Researcher: A histidine sits beside a lysine on a loop at this site of dTDP-4-dehydrorhamnose 3,5-epimerase, from Pseudomonadota. The binder is an antibody Fv.

Target sequence: MDKGVTLFPGVIVTPLNKVHHSKGDIFHVLKRSESSYSDFGEAYFTSVYAGVTKGWKKHTRMRMNLVVPVGDVTFFIHCEKEGKTESITLGGKHYARLTIEPGYWVAFRGEEQAINLVLNIASLPHDPLEAESFELNRFPLS

Starting binder: VH: QVQLQESGPGLVKPSETLSLTCAVSGHSSKLFVVSGWIRQPPGRGLEWIGSIDDDGITETNPSLKSRATISVDTSKNQFSLKLNSVTAADTAVYYCARRSRLRPKDYYWGQGTLVTVSS VL: DIQLTQSPSFLSASVGDRVTIICRASQGIGHKLAWYQQKPGKAPKLLIYAATSLQSGVPSRFSGSGSGTEFTLTISSLQPEDFATYYCQQYRSDSYTFGQGTKVEIK

Here is the predicted structure of the unmutated complex.
């Protein structure tokens, strides 16, 4: 079994188990025993409309663990050190967790016409002092 | 570097079965992929034949659905095409391809193999 | 089933010209469109993925734009090695549906 995809040091996509069940599938997300887990601060859902991009945002202390249980969402991750943007699309047919260490710029775009839903299991509760924002045109959306 | 290579007979007699295998080499995930076959008759455009995902779910070009079977062997990192009851109209360069659902830029093609259907 | 229509089917151009090729989808596909270049006797080469993103190793004179149902491939200054056939291809569905191709010929 392949382990996953590394986009940058500290930006990793991990395939997740979606257990088939006759009354509805079970979507595993994150266990405390996994290396992607560091701490729990909060968990929240955010959504994004088709064709809309949210971001850019950088967290200086939060580790993010992101999944897309409904819809399809393309994440854009910009590494200032390398001057590069990479992208990854998460969705129901390719259920995986995206783990992002602090220091990366993140934007995301909804791809499905219906609901596009993102769950973040964050290592810190909301703290605007550790987050920075830029307009979407600041880095390329490649 | 991920590489795809078609293999199989270059000559097939009419009414027989065309069989091709695509071997995937290099470091690549076997999960969240869509593997497929495309052909190009001489002097013509690209025609999608069919595809199979990593769960074994297939889609096939309606014009070929009765004759085409696509299968995957994940233990060998290979996938295959069988096209039954071939005629001269099936003469084409056959390409295999694989796309990652996770990374749209991870979309790889084989070099292509000419299959001629002739007596 | 998602159909793609390219225009024009043929294009005559000179070295240095700006070339524009349009691909239209029969239904919305978001940004799930790729552009390929194919030279005679060779496999198609991926130029653009996700409608606008330039593949590694592709010259910056190539660019893509559009979303939804209308997409454009632009070559800002045509070079001798750019005379080829260009295809669009959608990947919103698990089929690899292609446009009919656009042959770019030397004038």
């Amino acid at each position: 079994m392949d382990k996953g995809v590394t986009l940058f040091p500290g930006v990793i996509v991990t395939p997740l188990n979606k257990v088939h069940h006759s009354k509805g599938d079970i979507f595993h997300v994150l266990k405390r025993s996994e290396s992607s887990y560091s701490d729990f601060g909060e968990a929240y859902f955010t959504s994004v409309y088709a064709g809309v991009t949210k971001g850019w945002k950088k967290h200086t202390r939060m580790r993010m663990n992101l999944v897309v249980p409904v819809g399809d969402v393309t994440f854009f991750i910009h590494c200032e050190k390398e001057g590069k943007t990479e992208s990854i699309t998460l969705g129901g047919k390719h259920y995986a967790r995206l783990t992002i260490e602090p220091g990366y710029w993140v934007a995301f775009r909804g791809e499905e016409q219906a609901i596009n839903l993102v769950l973040n299991i964050a290592s810190l509760p909301h703290d605007p002092l550790e987050a920075e924002s830029f307009e979407l045109n600041r880095f390329p959306l490649s | 570097q991920v590489q795809l290579q078609e293999s199989g007979p270059g000559l097939v007699k009419p009414s027989e079965t065309l069989s091709l295998t695509c071997a995937v080499s290099g470091h690549s995930s076997k999960l969240f992929v869509v593997s497929g076959w495309i052909r190009q008759p001489p002097g013509r455009g690209l025609e999608w034949i069919g595809s199979i995902d990593d769960d074994g779910i297939t889609e096939t070009n309606p014009s070929l659905k009765s004759r085409a079977t696509i299968s995957v062997d994940t233990s060998k990192n290979q996938f295959s095409l069988k096209l039954n009851s071939v005629t001269a109209a099936d003469t084409a360069v056959y390409y295999c391809a694989r796309r990652s659902r996770l990374r749209p830029k991870d979309y790889y093609w084989g070099q292509g193999t000419l299959v001629t259907v002739s007596s | 089933d998602i159909q793609l229509t390219q225009s024009p089917s043929f294009l005559s151009a000179s070295v240095g010209d700006r070339v524009t090729i349009i691909c239209r989808a029969s239904q919305g596909i978001g940004h799930k469109l790729a552009w390929y270049q194919q030279k005679p006797g060779k496999a198609p080469k991926l130029l653009i993925y996700a409608a606008t993103s330039l593949q590694s190793g592709v010259p910056s004179r190539f660019s893509g734009s559009g979303s939804g149902t209308e997409f454009t491939l632009t070559i800002s200054s045509l070079q001798p090695e750019d005379f080829a056939t260009y295809y669009c291809q959608q990947y919103r569905s698990d089929s690899y549906t292609f446009g009919q191709g656009t042959k770019v010929e030397i004038k």

How does the binder meet that histidine?

Modeller: All structures and binding effects here are computed, not measured. Numbering runs sequentially along each chain, with H: for heavy, L: for light and no prefix for the target. The heavy chain covers His94 and a nearby hydrophobic patch, while the light chain pairs with charged residues.

Researcher: What does H:S28D do? The CDR-H1 serine only grazes Asp2.

Modeller: The predicted effect is neutral. The aspartate finds no lasting contact, and the starting design remains the running best.

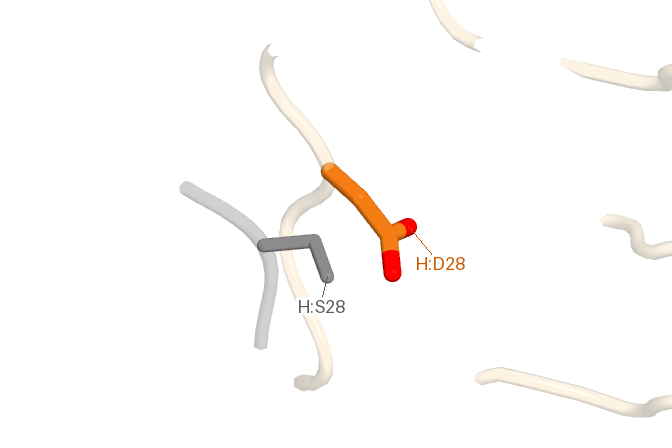
H:S28D, with no target residue near enough to draw; close-ups show old side chains gray, new ones orange and target residues blue. The close-ups each come from a single predicted structure, whose polar contacts are dashed; some don't hold up in repeat predictions, and the text doesn't count them.

Researcher: In H:F32D/L:R92V, the phenylalanine rests on Pro15, His94 and Ala96, and the arginine forms a salt bridge with Glu112. What happens?

Modeller: The pair is predicted to destabilize the complex severely, leaving no reliable pose. Burying an acid and losing a salt bridge could both be costly, and their shares cannot be separated.

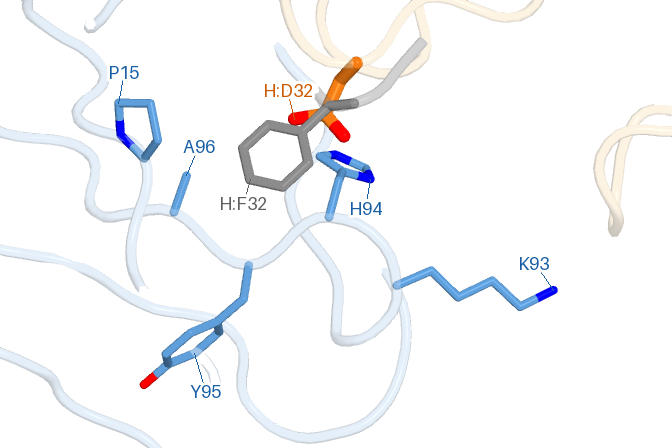
H:F32D near Pro15, His94 and Ala96.

Researcher: And H:R103F? This CDR-H3 arginine lies against Leu7 and Ile88 and pairs with Glu86.

Modeller: It is expected to hurt, and the pose becomes uncertain. A rigid ring probably cannot replace a flexible side chain that offers both a nonpolar stem and a charged tip.

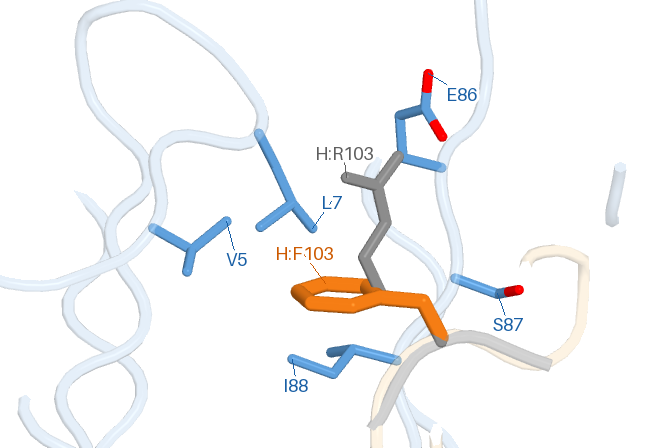
H:R103F near Leu7, Glu86 and Ile88.

Researcher: What about H:S28D/H:L102D? The serine brushes Asp2; the leucine touches Val13, Ile88 and His94 and hydrogen-bonds to Thr89, backbone to backbone.

Modeller: The predicted effect is strongly negative, with no dependable pose. H:S28D alone is neutral, which points to H:L102D, presumably because it forces a charge among hydrophobic side chains.

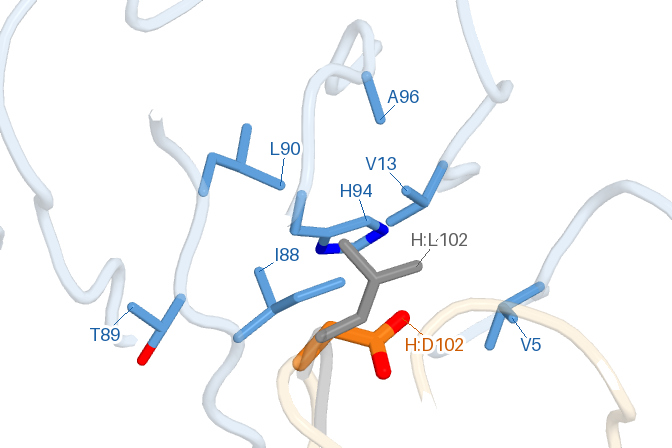
H:L102D near Val13, Ile88, Thr89 and His94.

Researcher: H:Arg101 leans on Lys93, a like charge, and on His94, with which it also has a backbone hydrogen bond. How does H:R101E fare?

Modeller: It is expected to hurt badly, and no clear pose emerges. Charge pairing with Lys93 would suggest the opposite, so the contacts do not explain this. Perhaps a carboxylate is poorly accommodated against His94.

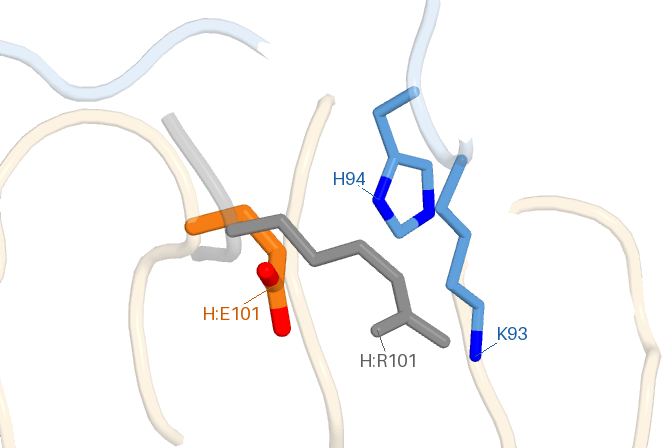
H:R101E beside Lys93 and His94.

Researcher: H:Leu31 sits against Pro15. Does H:L31T matter?

Modeller: Predicted binding is essentially unchanged. Threonine hardly reaches Pro15, suggesting that this contact contributes little.

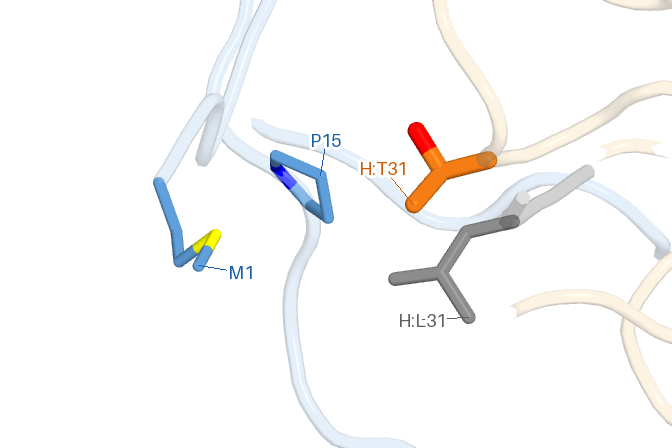
H:L31T near Met1 and Pro15.

Researcher: And H:S29T, where the serine skims Asp2?

Modeller: The predicted effect is negligible. Threonine hydrogen-bonds to Asp2, and L:His31 gains a hydrogen bond to Glu111, but such bonds may do little more than replace bonds to water.

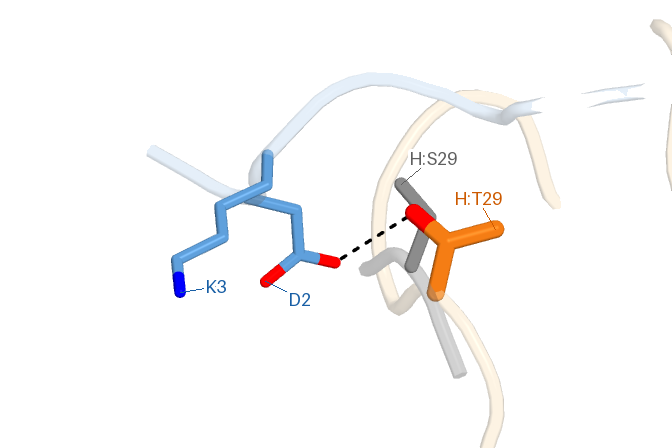
H:S29T near Asp2 and Lys3.

Researcher: L:Y49F/L:R92K changes a framework tyrosine that brushes Ser142 and the arginine paired with Glu112. What follows?

Modeller: It is expected neither to help nor to hurt. Phenylalanine still brushes Ser142 and lysine keeps the salt bridge, so either positive side chain seems to serve.

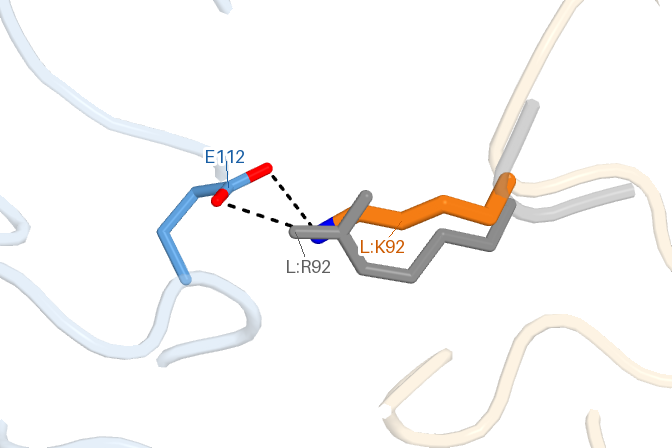
L:R92K with Glu112.

Researcher: What of H:S28K/H:F32N, replacing the serine by Asp2 and the ring on Pro15, His94 and Ala96?

Modeller: This variant is predicted to destabilize the complex greatly, and its pose is unreliable. A polar residue on the hydrophobic patch is the likelier cause, though neither edit appears alone.

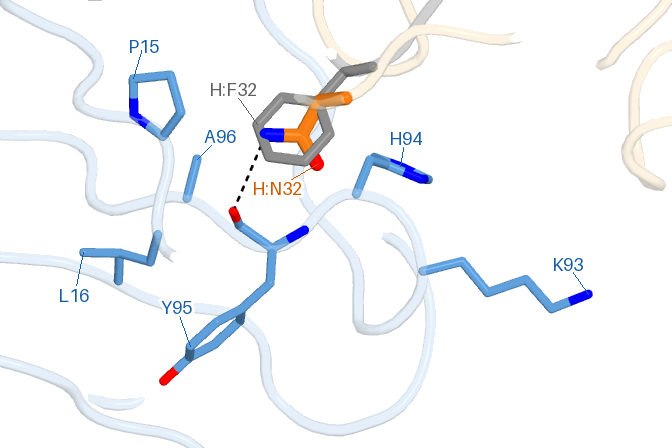
H:F32N near Pro15, His94 and Ala96.

Researcher: In CDR-L1, L:Lys32 forms a salt bridge with Asp72. What does L:K32R do?

Modeller: It is predicted to stabilize the complex and becomes the running best. Arginine keeps Asp72, adds a salt bridge to Glu112, and lies against Glu111, hydrogen-bonding to its backbone. L:His31 also gains hydrogen bonds to Glu111, while H:Arg103 leaves Leu7. The broad guanidinium group probably spans this acidic cluster better than lysine's single amine.

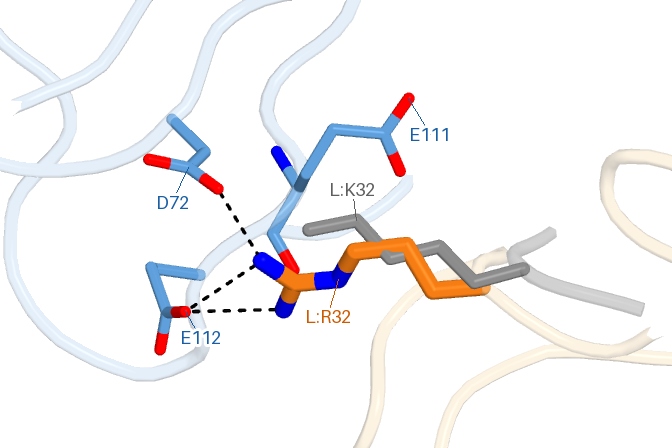
L:K32R among Asp72, Glu111 and Glu112.

Researcher: Its neighbour L:His31 rests on Arg109 and hydrogen-bonds to Arg109 and Glu111. What about L:H31W?

Modeller: The predicted effect is negative. Tryptophan packs against the target's Ala50, Gly51 and Arg109, but the hydrogen bonds go, and L:Arg32 loses Glu111. The bulk likely disturbs a polar network that the added packing cannot replace.

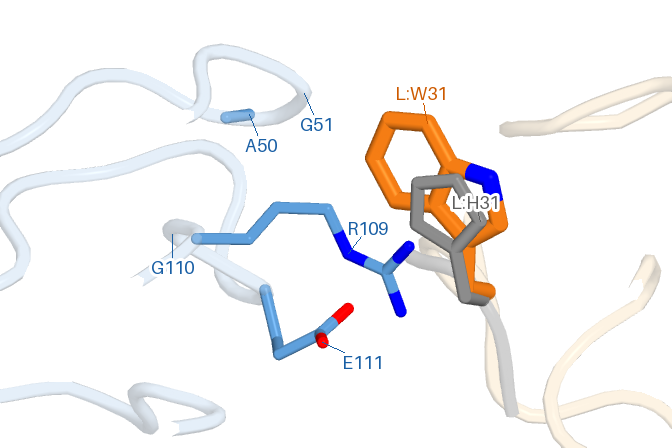
L:H31W near Ala50, Gly51, Arg109 and Glu111.

Researcher: In H:P104Y/L:A50K, the proline grazes Ser87 and Thr89, and the alanine grazes Arg109. How does that go?

Modeller: Predicted binding suffers heavily, with no trustworthy pose. Losing proline may reshape CDR-H3, or lysine may repel Arg109; either could be responsible.

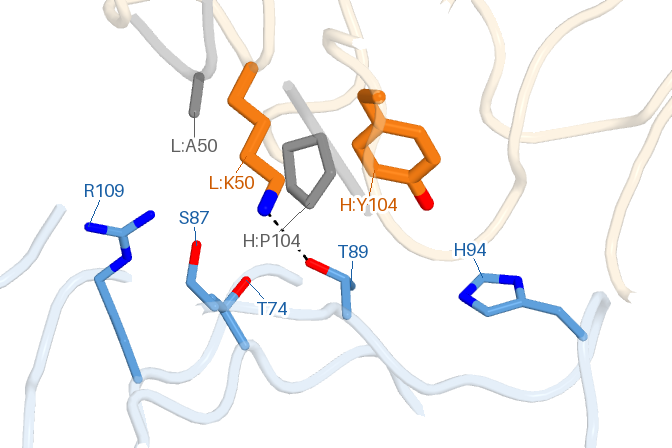
H:P104Y/L:A50K near Ser87, Thr89 and Arg109.

Researcher: H:Tyr107 in CDR-H3 has no stable contact with the target. What does H:Y107K bring?

Modeller: It is expected to help, and the running best now includes it. Lysine makes no steady contact either, and L:His31 loses a hydrogen bond to Glu111, so the contacts leave the gain unexplained.

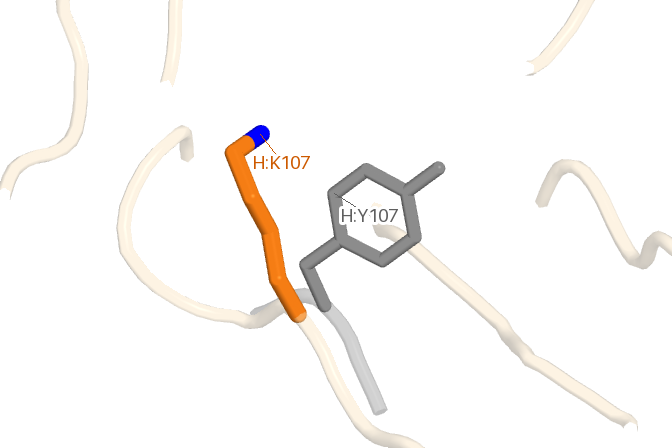
H:Y107K, with no target residue near enough to draw.

Researcher: And H:E59D, at a CDR-H2 position also lacking steady contact?

Modeller: The predicted effect is neutral. The shorter acid likewise stays clear of the target and is not kept.

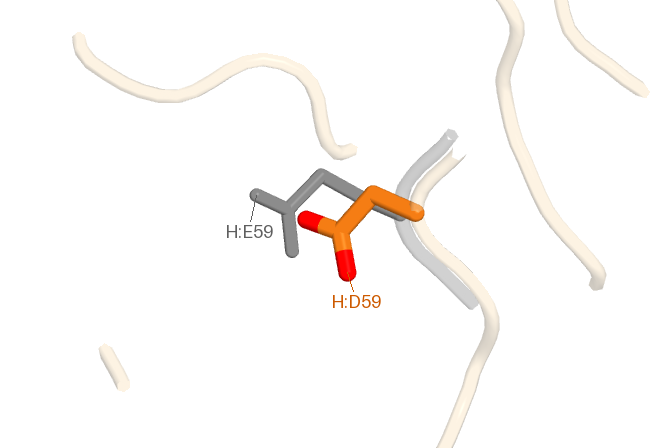
H:E59D, with no target residue in drawing range.

Researcher: H:D55K/H:R101A changes an aspartate without lasting contacts and the arginine against Lys93 and His94. What is the result?

Modeller: Together they are predicted to stabilize the complex, and both enter the running best. Alanine still touches His94, while the lysine just brushes Lys93. H:Phe32 and H:Leu102 leave His94, H:Phe32 gains Val5 and Val13, and H:Leu31 gains Gly4. Removing the arginine may ease repulsion and let the loops settle, but neither edit can be credited alone.

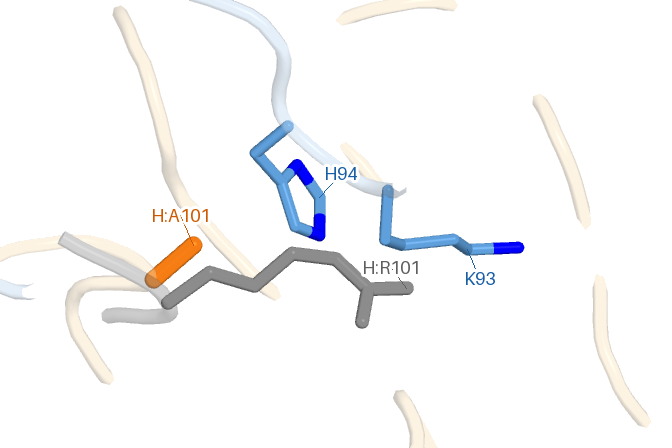
H:R101A beside Lys93 and His94.

Researcher: What if that lysine, barely reaching Lys93, changes again with H:K55W?

Modeller: The predicted effect is sharply negative. Tryptophan lies against Asn17, and H:Leu102 loses contact with Val5. The large ring may pull the heavy chain out of its fit on the hydrophobic patch.

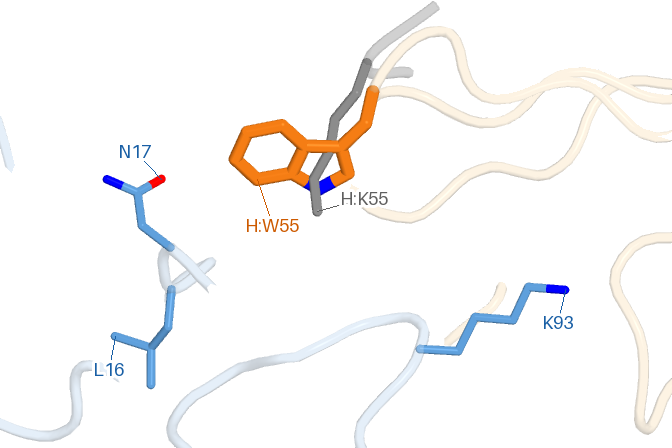
H:K55W near Leu16, Asn17 and Lys93.

Researcher: H:Phe32 now covers Val5, Val13, Pro15 and Ala96. How about H:F32M?

Modeller: Little change is predicted, so phenylalanine stays. Methionine touches Pro15 and His94, while H:Leu31 loses Gly4 and H:Leu102 loses Val5 and Ile88. Given the variants with aspartate and asparagine, nonpolar bulk seems more important here than aromaticity.

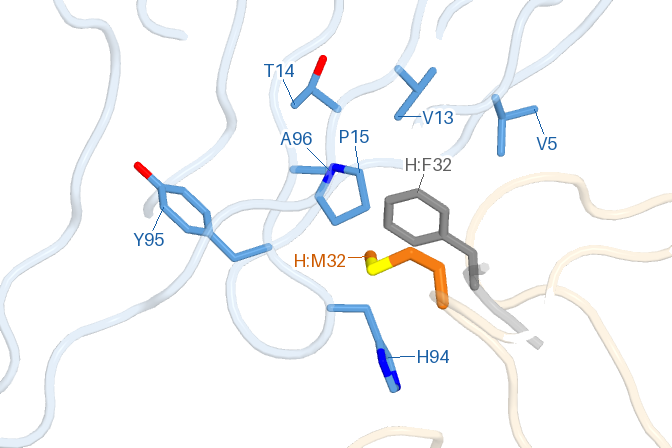
H:F32M near Val13, Pro15, His94 and Ala96.

Researcher: Which design is best overall?

Modeller: The one carrying L:K32R/H:Y107K/H:D55K/H:R101A. It is predicted to bind far better than the start, with a confidently modelled interface.

Final binder: VH: QVQLQESGPGLVKPSETLSLTCAVSGHSSKLFVVSGWIRQPPGRGLEWIGSIDDKGITETNPSLKSRATISVDTSKNQFSLKLNSVTAADTAVYYCARRSALRPKDKYWGQGTLVTVSS VL: DIQLTQSPSFLSASVGDRVTIICRASQGIGHRLAWYQQKPGKAPKLLIYAATSLQSGVPSRFSGSGSGTEFTLTISSLQPEDFATYYCQQYRSDSYTFGQGTKVEIK

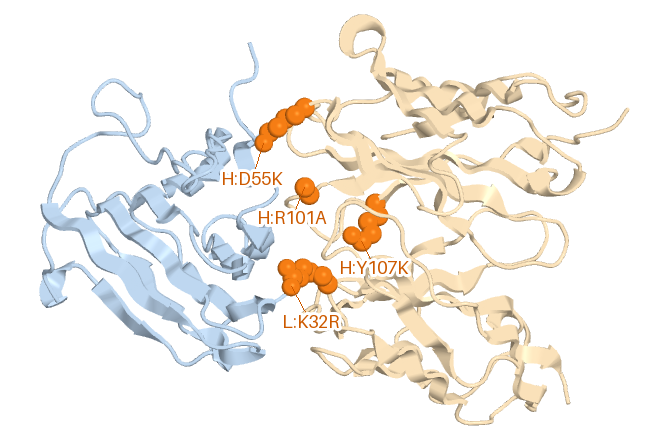
The final complex, with the target pale blue, the binder pale orange and side chains that differ from the start as orange spheres.

Researcher: So what does this target want from a binder?

Modeller: The predictions favor nonpolar side chains on the patch around Val5, Val13, Pro15 and Ile88: phenylalanine or methionine at H:32, and leucine at H:102, whose backbone pairs with Thr89. They favor positive charge facing the acids, with arginine at L:32 spanning Asp72 and Glu112, arginine or lysine at L:92, and H:Lys105 retained by Glu86. L:His31 suits Arg109 and Glu111, and arginine beats phenylalanine at H:103. Alanine at H:101, beside His94, is favored together with H:Lys55, and H:Lys107 is favored for unclear reasons.

They argue against polar or charged residues on the hydrophobic patch, glutamate at H:101, and tryptophan at L:31 or H:55. Small changes at H:28, H:29 and H:31 make little predicted difference.